Interviewer: A binder has to replace the water on a protein surface, covering oily groups while giving charges and exposed backbone new partners. Here that surface belongs to a polymerase beta nucleotidyltransferase domain-containing protein, and the binder is a 94-residue minibinder.

The target sequence is: MNTTKHSLKLSQKEAVVKKISSYLHGECDEITAAYLFGSFVTEDSFADIDLGIITNVEPESSLNYELNLESKLERVIKYPMDIRIINRAPLSFCQSVIRNGRIVVDRDPNMRADFEGLILKKYFDFAPFHRRYLQEVINAPI

The starting binder is: MFEELKQAIEEYAESTGLDLKELREEGSKVIAEFEDGNQKLTLKYDEKKTKKGPDFELESSGPIDEDVLDTYAYNAFQKIKFYLKRRRRRRRRQ

How are mutations to the binder judged?

Designer: Every structure and outcome here is a computed prediction, not a measurement. Each design is compared with the working design, the best so far. Mutations come in pairs, so their separate effects can only be inferred.

Interviewer: Are arginine in place of Tyr74 and tyrosine in place of Phe82 beneficial for binding?

Designer: No, they are predicted to be detrimental, and the starting design stays. Both lie in the binder's second helix. Neither version can be placed reliably on the target, so contacts offer no explanation.

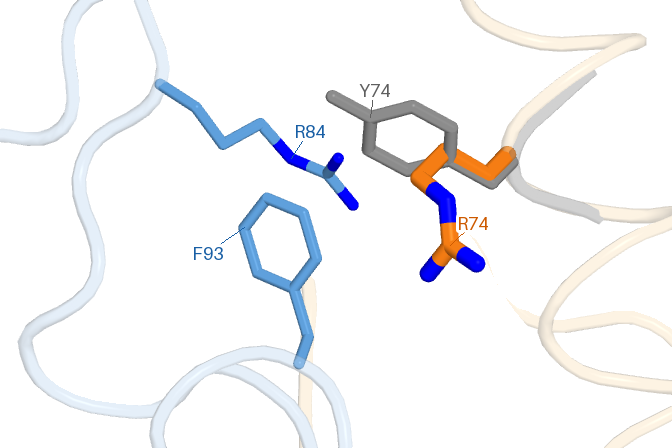
Arginine (orange, the new side chain) in place of Tyr74 (gray, the old one, overlaid on the new pose), with target Arg84 and Phe93 in blue. These views use one predicted model apiece and draw its polar contacts as dashes; the description keeps to bonds found in a majority of the models.

Interviewer: True or false: phenylalanine in place of Asp70 and glycine in place of Leu84 change binding very little.

Designer: False; predicted binding deteriorates, and both are dropped. The binder's placement remains uncertain. Glycine tends to destabilize helices and might do so in the second helix here.

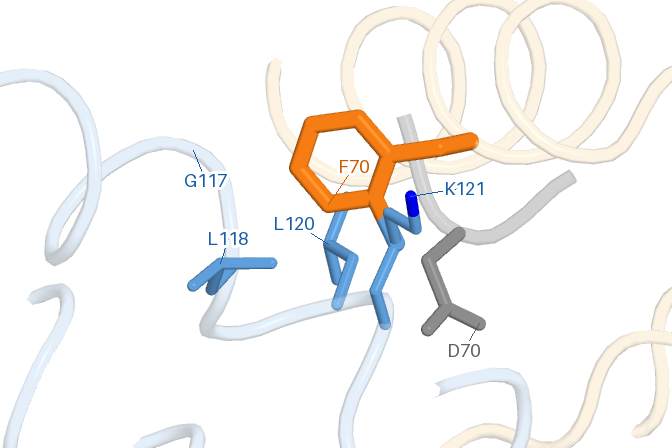
Phenylalanine in place of Asp70, overlaid, with target Gly117, Leu118, Leu120 and Lys121.

Interviewer: Do threonine in place of Gln39 and aspartate in place of Gly53 weaken binding?

Designer: No, they strengthen it in the prediction, and this becomes the working design. The binder now has a defined position, yet neither its Thr39, in the third strand, nor its Asp53, in a loop, consistently touches the target. Replacing glycine may restrain the loop, but direct contacts don't explain the gain.

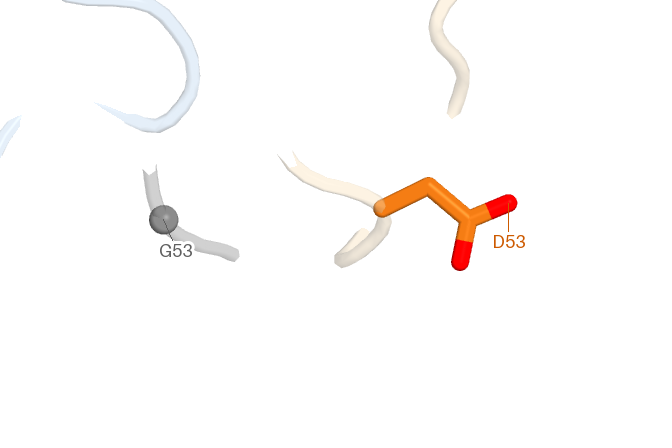
Aspartate in place of Gly53, overlaid, with no target residue near enough to show.

Interviewer: Are histidine in place of Asp70 and arginine in place of Tyr72 bad news?

Designer: No, they are good news for modelled binding, and both second-helix mutations are kept. Asp70 only grazes target Pro90, whereas histidine rests against it and hydrogen-bonds to the backbone of target Arg88. Tyr72 has no lasting partner, whereas arginine lies against target Val137 and bonds to the backbone of target Ile142. Both seem to suit the site by combining packing with backbone recognition.

The binder also shifts. Its Phe77 leaves target Ser62 and Glu66, while its Tyr12 and Thr16 settle against target Pro141, the tyrosine adding a hydrogen bond to that backbone.

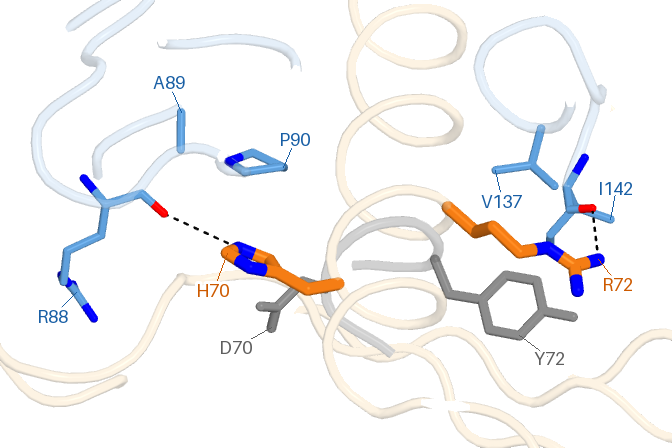
Histidine in place of Asp70 and arginine in place of Tyr72, with target Arg88, Ala89, Pro90, Val137 and Ile142.

Interviewer: Do phenylalanine in place of Lys51 and asparagine in place of Leu58 leave the target bound more firmly?

Designer: No, less firmly by prediction, so neither stays. Loop position 51 trades a backbone hydrogen bond with target Arg88 for contact with target Ser62. In the fourth strand, polar asparagine gives up leucine's contact with target Ile142, probably a poor exchange beside an oily side chain.

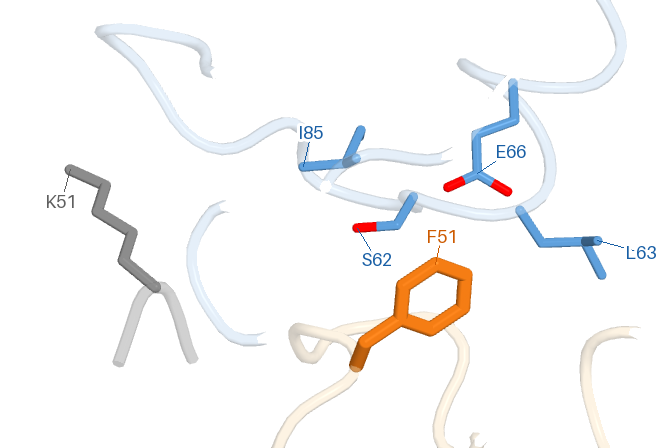
Phenylalanine in place of Lys51, overlaid, with target Ser62, Leu63, Glu66 and Ile85.

Interviewer: Can arginine in place of Asp55 and phenylalanine in place of Tyr74 be regarded as beneficial?

Designer: No, the computed effect is detrimental, and the working design stands. The binder's loop residue Asp55 nestles against target Ser62 and bonds to its backbone; the longer, positive arginine does neither. Phenylalanine keeps tyrosine's packing partners, which suggests the loop is the trouble, although binder Tyr12 and Thr16 also lose target Pro141.

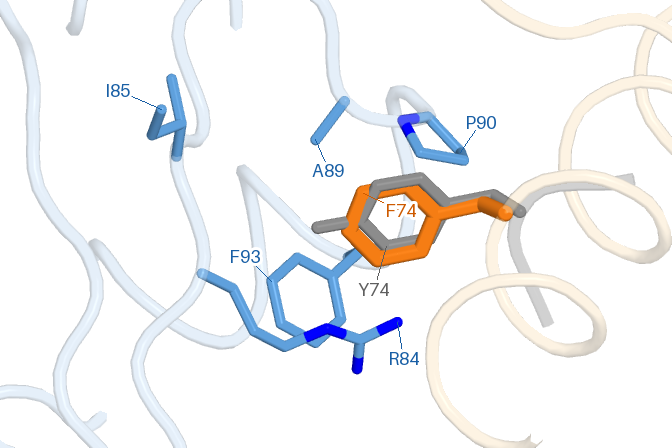
Phenylalanine in place of Tyr74, with target Arg84, Ile85, Ala89, Pro90 and Phe93.

Interviewer: True or false: glycine in place of Lys51 and glutamate in place of Asp67 make little difference.

Designer: False; predicted binding improves, and both are carried forward. Glycine keeps the backbone bond to target Arg88, which needs no side chain. In the second helix, Asp67 only skims target Phe126 and Leu134, while glutamate lies against target Leu91 and bonds to its backbone, plausibly thanks to its extra reach. Binder His70 also gains contact with target Ala89.

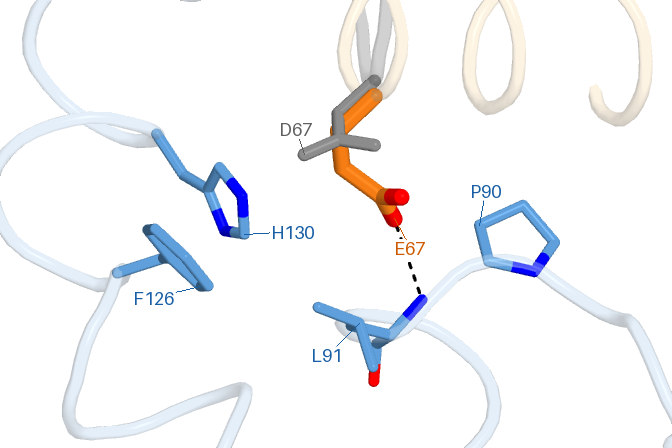
Glutamate in place of Asp67, with target Pro90, Leu91, Phe126 and His130.

Interviewer: Do aspartate in place of Lys52 and glutamine in place of Phe82 weaken binding?

Designer: No, they are expected to strengthen it, and they join the working design. Loop position 52 keeps its backbone bond to target Arg88, where a negative neighbor may be more welcome than a positive one. Phe82 leans on target Met1, whereas glutamine merely brushes target Asp82, so the contacts alone don't account for the gain.

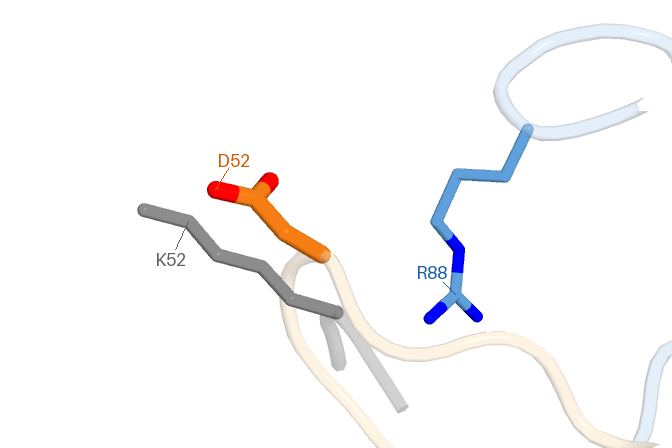
Aspartate in place of Lys52, with target Arg88.

Interviewer: Is it bad news to put alanine in place of Leu41 and phenylalanine in place of Tyr74?

Designer: Yes, very bad news for predicted binding, and both are discarded. Alanine loses the third-strand leucine's faint contact with target Ile142. Phenylalanine still covers target Ala89, Pro90 and Phe93, adding Arg84 and Ile138, but the binder shifts and its Tyr12 and Thr16 lose target Pro141. Shrinking the leucine may undermine the fold, though both designs with this phenylalanine lose those same contacts.

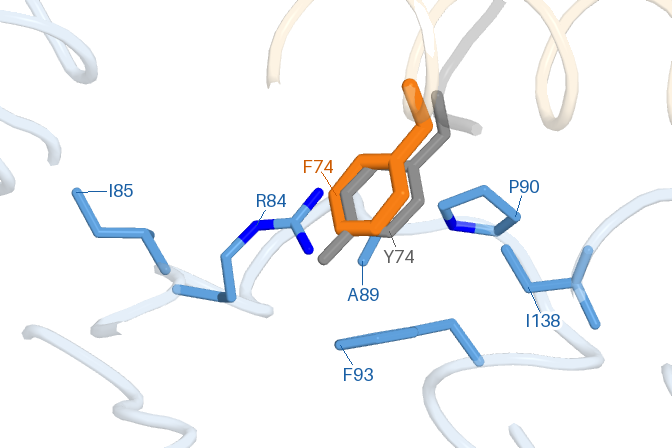
Phenylalanine in place of Tyr74, with target Arg84, Ala89, Pro90, Phe93 and Ile138.

Interviewer: Is the target held more firmly with phenylalanine in place of Thr16 and lysine in place of Thr50?

Designer: No, less firmly as modelled, so the working design stays. Thr16 in the first helix touches target Pro141, and Thr50 in the loop touches target Glu60; neither replacement keeps a partner. The binder moves, and its Tyr12 and Leu18 also leave that proline. The phenyl ring may be too bulky there.

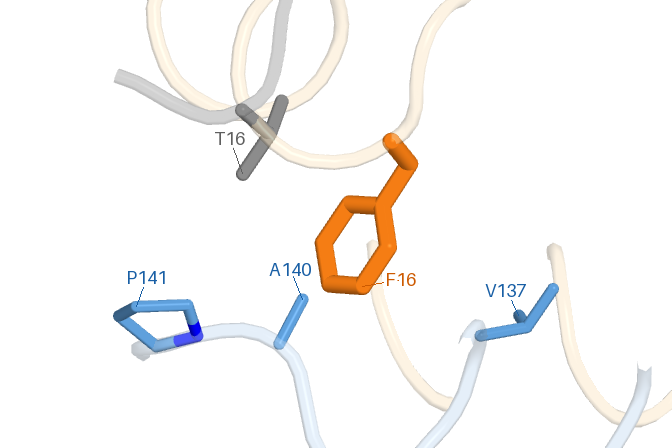
Phenylalanine in place of Thr16, overlaid, with target Val137, Ala140 and Pro141.

Interviewer: Is lysine in place of Thr50 beneficial when paired with arginine in place of Glu35?

Designer: No, the pair is predicted to be about neutral and isn't adopted. Position 35, in the second strand, has no stable target contact either way. The contact with target Glu60 disappears at little apparent cost, which points to the phenylalanine as the previous design's problem.

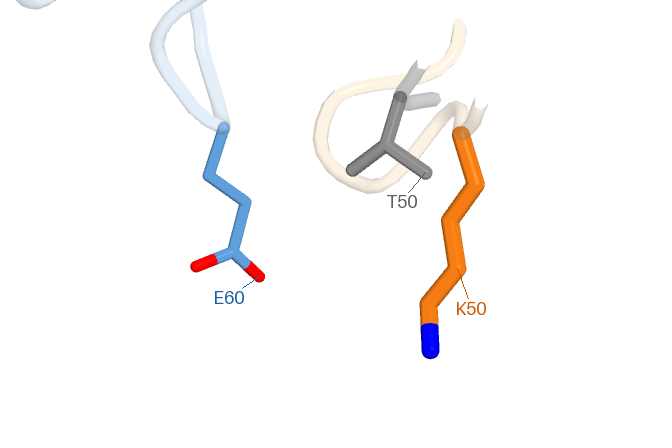
Lysine in place of Thr50, with target Glu60.

Interviewer: True or false: phenylalanine in place of Thr16 and alanine in place of Ser60 hardly change binding.

Designer: False; computed binding deteriorates, and neither is kept. Binder position 60, in the fourth strand, engages the target in neither form. Again position 16 loses target Pro141, the binder shifts, and its Tyr12 and Leu18 let go of that proline, reinforcing the case against this ring.

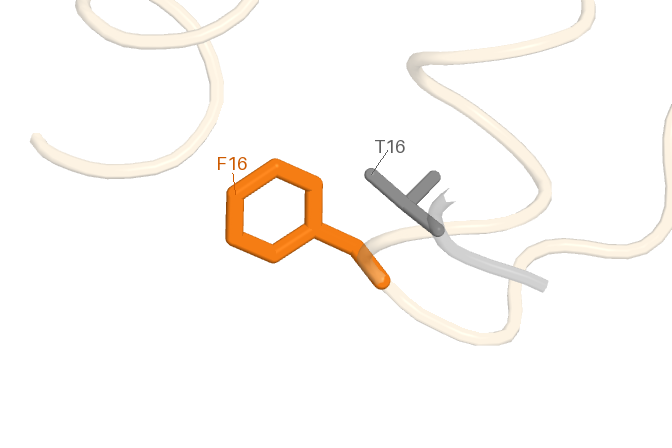
Phenylalanine in place of Thr16, overlaid, with no target residue close enough to draw.

Interviewer: Do valine in place of Leu5 and asparagine in place of the binder's Arg88 weaken binding?

Designer: Yes, they are predicted to, and both are dropped. In the first helix, leucine and valine alike just graze target Leu63. In the second, asparagine loses arginine's light touch on target Leu67. Such marginal contacts explain little, but binder Tyr45 also loses its hydrogen bond to target Ser61, so the effect may be indirect.

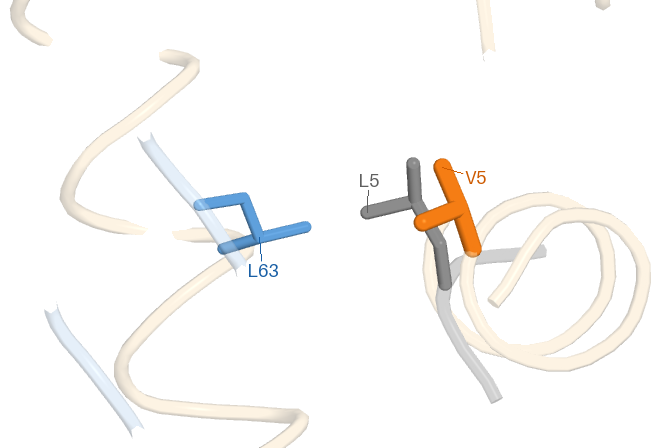
Valine in place of Leu5, with target Leu63.

Interviewer: Are aspartate in place of Leu18 and leucine in place of Phe34 bad news?

Designer: Yes, predicted binding is far worse, and the working design stands. Leu18, in a loop, covers target Pro141 and Ile142, and Phe34, in the second strand, meets that same isoleucine. Both replacements lose contact, and binder Tyr12 and Thr16 lose the proline too. Adding a charge and removing a ring probably dismantles an oily pocket for the target's tail.

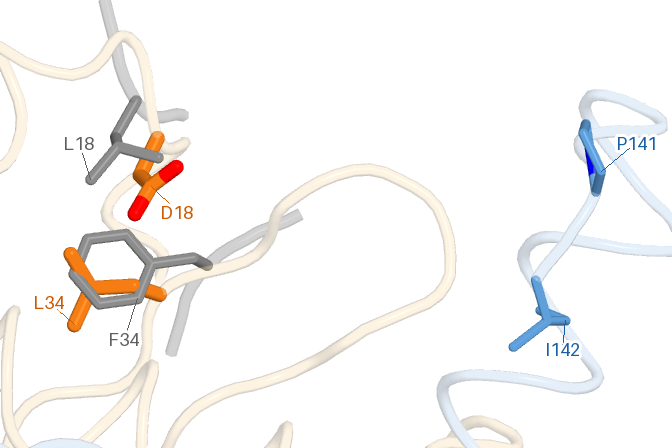
Aspartate in place of Leu18 and leucine in place of Phe34, with target Pro141 and Ile142.

Interviewer: Do tyrosine in place of Glu67 and proline in place of Lys81 give a firmer hold?

Designer: No, the predicted hold is far weaker, and neither stays. In the working design, Glu67 engages target Leu91. Lys81, in the second helix, lies along target Leu63 and Leu67, forms salt bridges with target Glu66, Glu70 and Asp82, and bonds to the backbone of target Ile83. The mutant cannot be placed reliably at all. Proline removes that charge and may distort the helix, though tyrosine could share the blame.

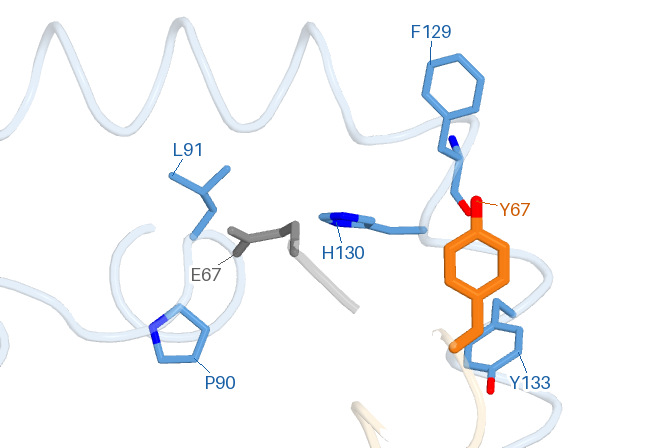
Tyrosine in place of Glu67, laid onto the earlier pose, with target Pro90, Leu91, Phe129, His130 and Tyr133.

Interviewer: Can methionine in place of Phe77 and histidine in place of Lys81 be called beneficial?

Designer: No, they are detrimental in the prediction and aren't kept. In the second helix, methionine scarcely reaches target Leu63, where phenylalanine sits snugly. Histidine still touches target Leu63 and Leu67, but offers hydrogen bonds to target Glu66 and Glu70 instead of salt bridges. Shorter and mostly uncharged, it probably suits this acidic patch less well.

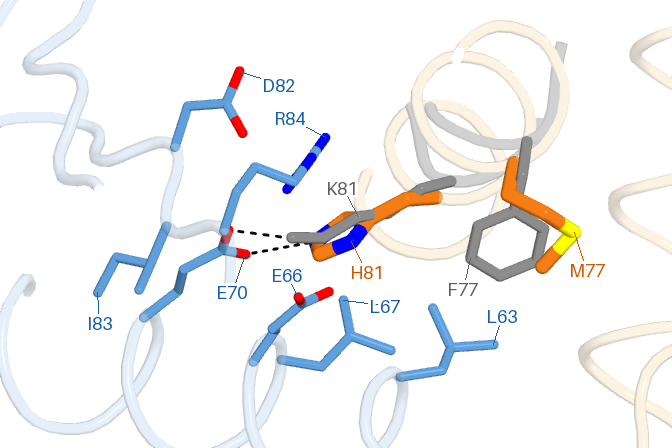
Methionine in place of Phe77 and histidine in place of Lys81, with target Leu63, Glu66, Leu67, Glu70 and Asp82.

Interviewer: True or false: glutamate in place of both Thr16 and Tyr74 changes binding very little.

Designer: False; modelled binding deteriorates, and both are discarded. Binder Glu74 gains a salt bridge with target Arg84 and still touches target Pro90, but gives up the neighboring Ala89 and Phe93. The binder shifts, and its positions 12, 16 and 18 lose target Pro141. The new charge pair apparently cannot repay the lost packing.

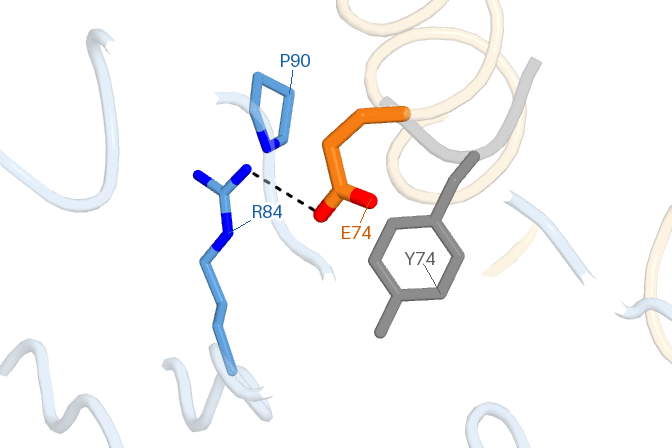
Glutamate in place of Tyr74, overlaid, with target Arg84 and Pro90.

Interviewer: Which design is best overall?

Designer: The one carrying Thr39, Gly51, Asp52, Asp53, Glu67, His70, Arg72 and Gln82. It is predicted to bind far better than the start, with a confidently modelled interface.

Its sequence is: MFEELKQAIEEYAESTGLDLKELREEGSKVIAEFEDGNTKLTLKYDEKKTGDDPDFELESSGPIDEEVLHTRAYNAFQKIKQYLKRRRRRRRRQ

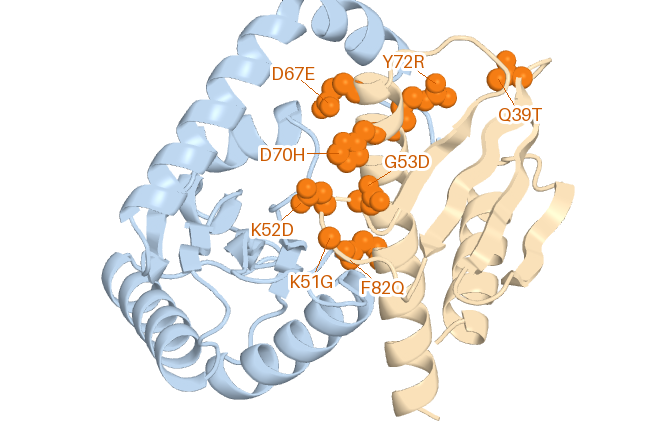
The final complex, with the target pale blue, the binder pale orange and the mutated side chains as orange spheres.

Interviewer: What does this target want from a binder?

Designer: The predictions favor a largely nonpolar pocket around target Pro141 and Ile142, built from binder Tyr12, Leu18, Phe34, Leu58 and a compact Thr16, with Arg72 reaching the target's backbone. Along target Arg88 to Phe93, they favor an aromatic ring at binder position 74, side chains such as His70 and Glu67 that both pack and bond to backbone, and main-chain hydrogen bonds from binder positions 51 and 52.

At the target's acidic patch, they favor long, positive side chains, as in binder Lys81 and Lys85. Nearby, binder Phe77 covers target Leu63, while binder Tyr45 and Asp55 hydrogen-bond to target Ser61 and Ser62.

With the caution that mutations come in pairs, the predictions argue against bulk or negative charge at binder position 16, polar or smaller residues around the pocket, arginine at 55, losing the ring at 74, and proline or histidine at 81.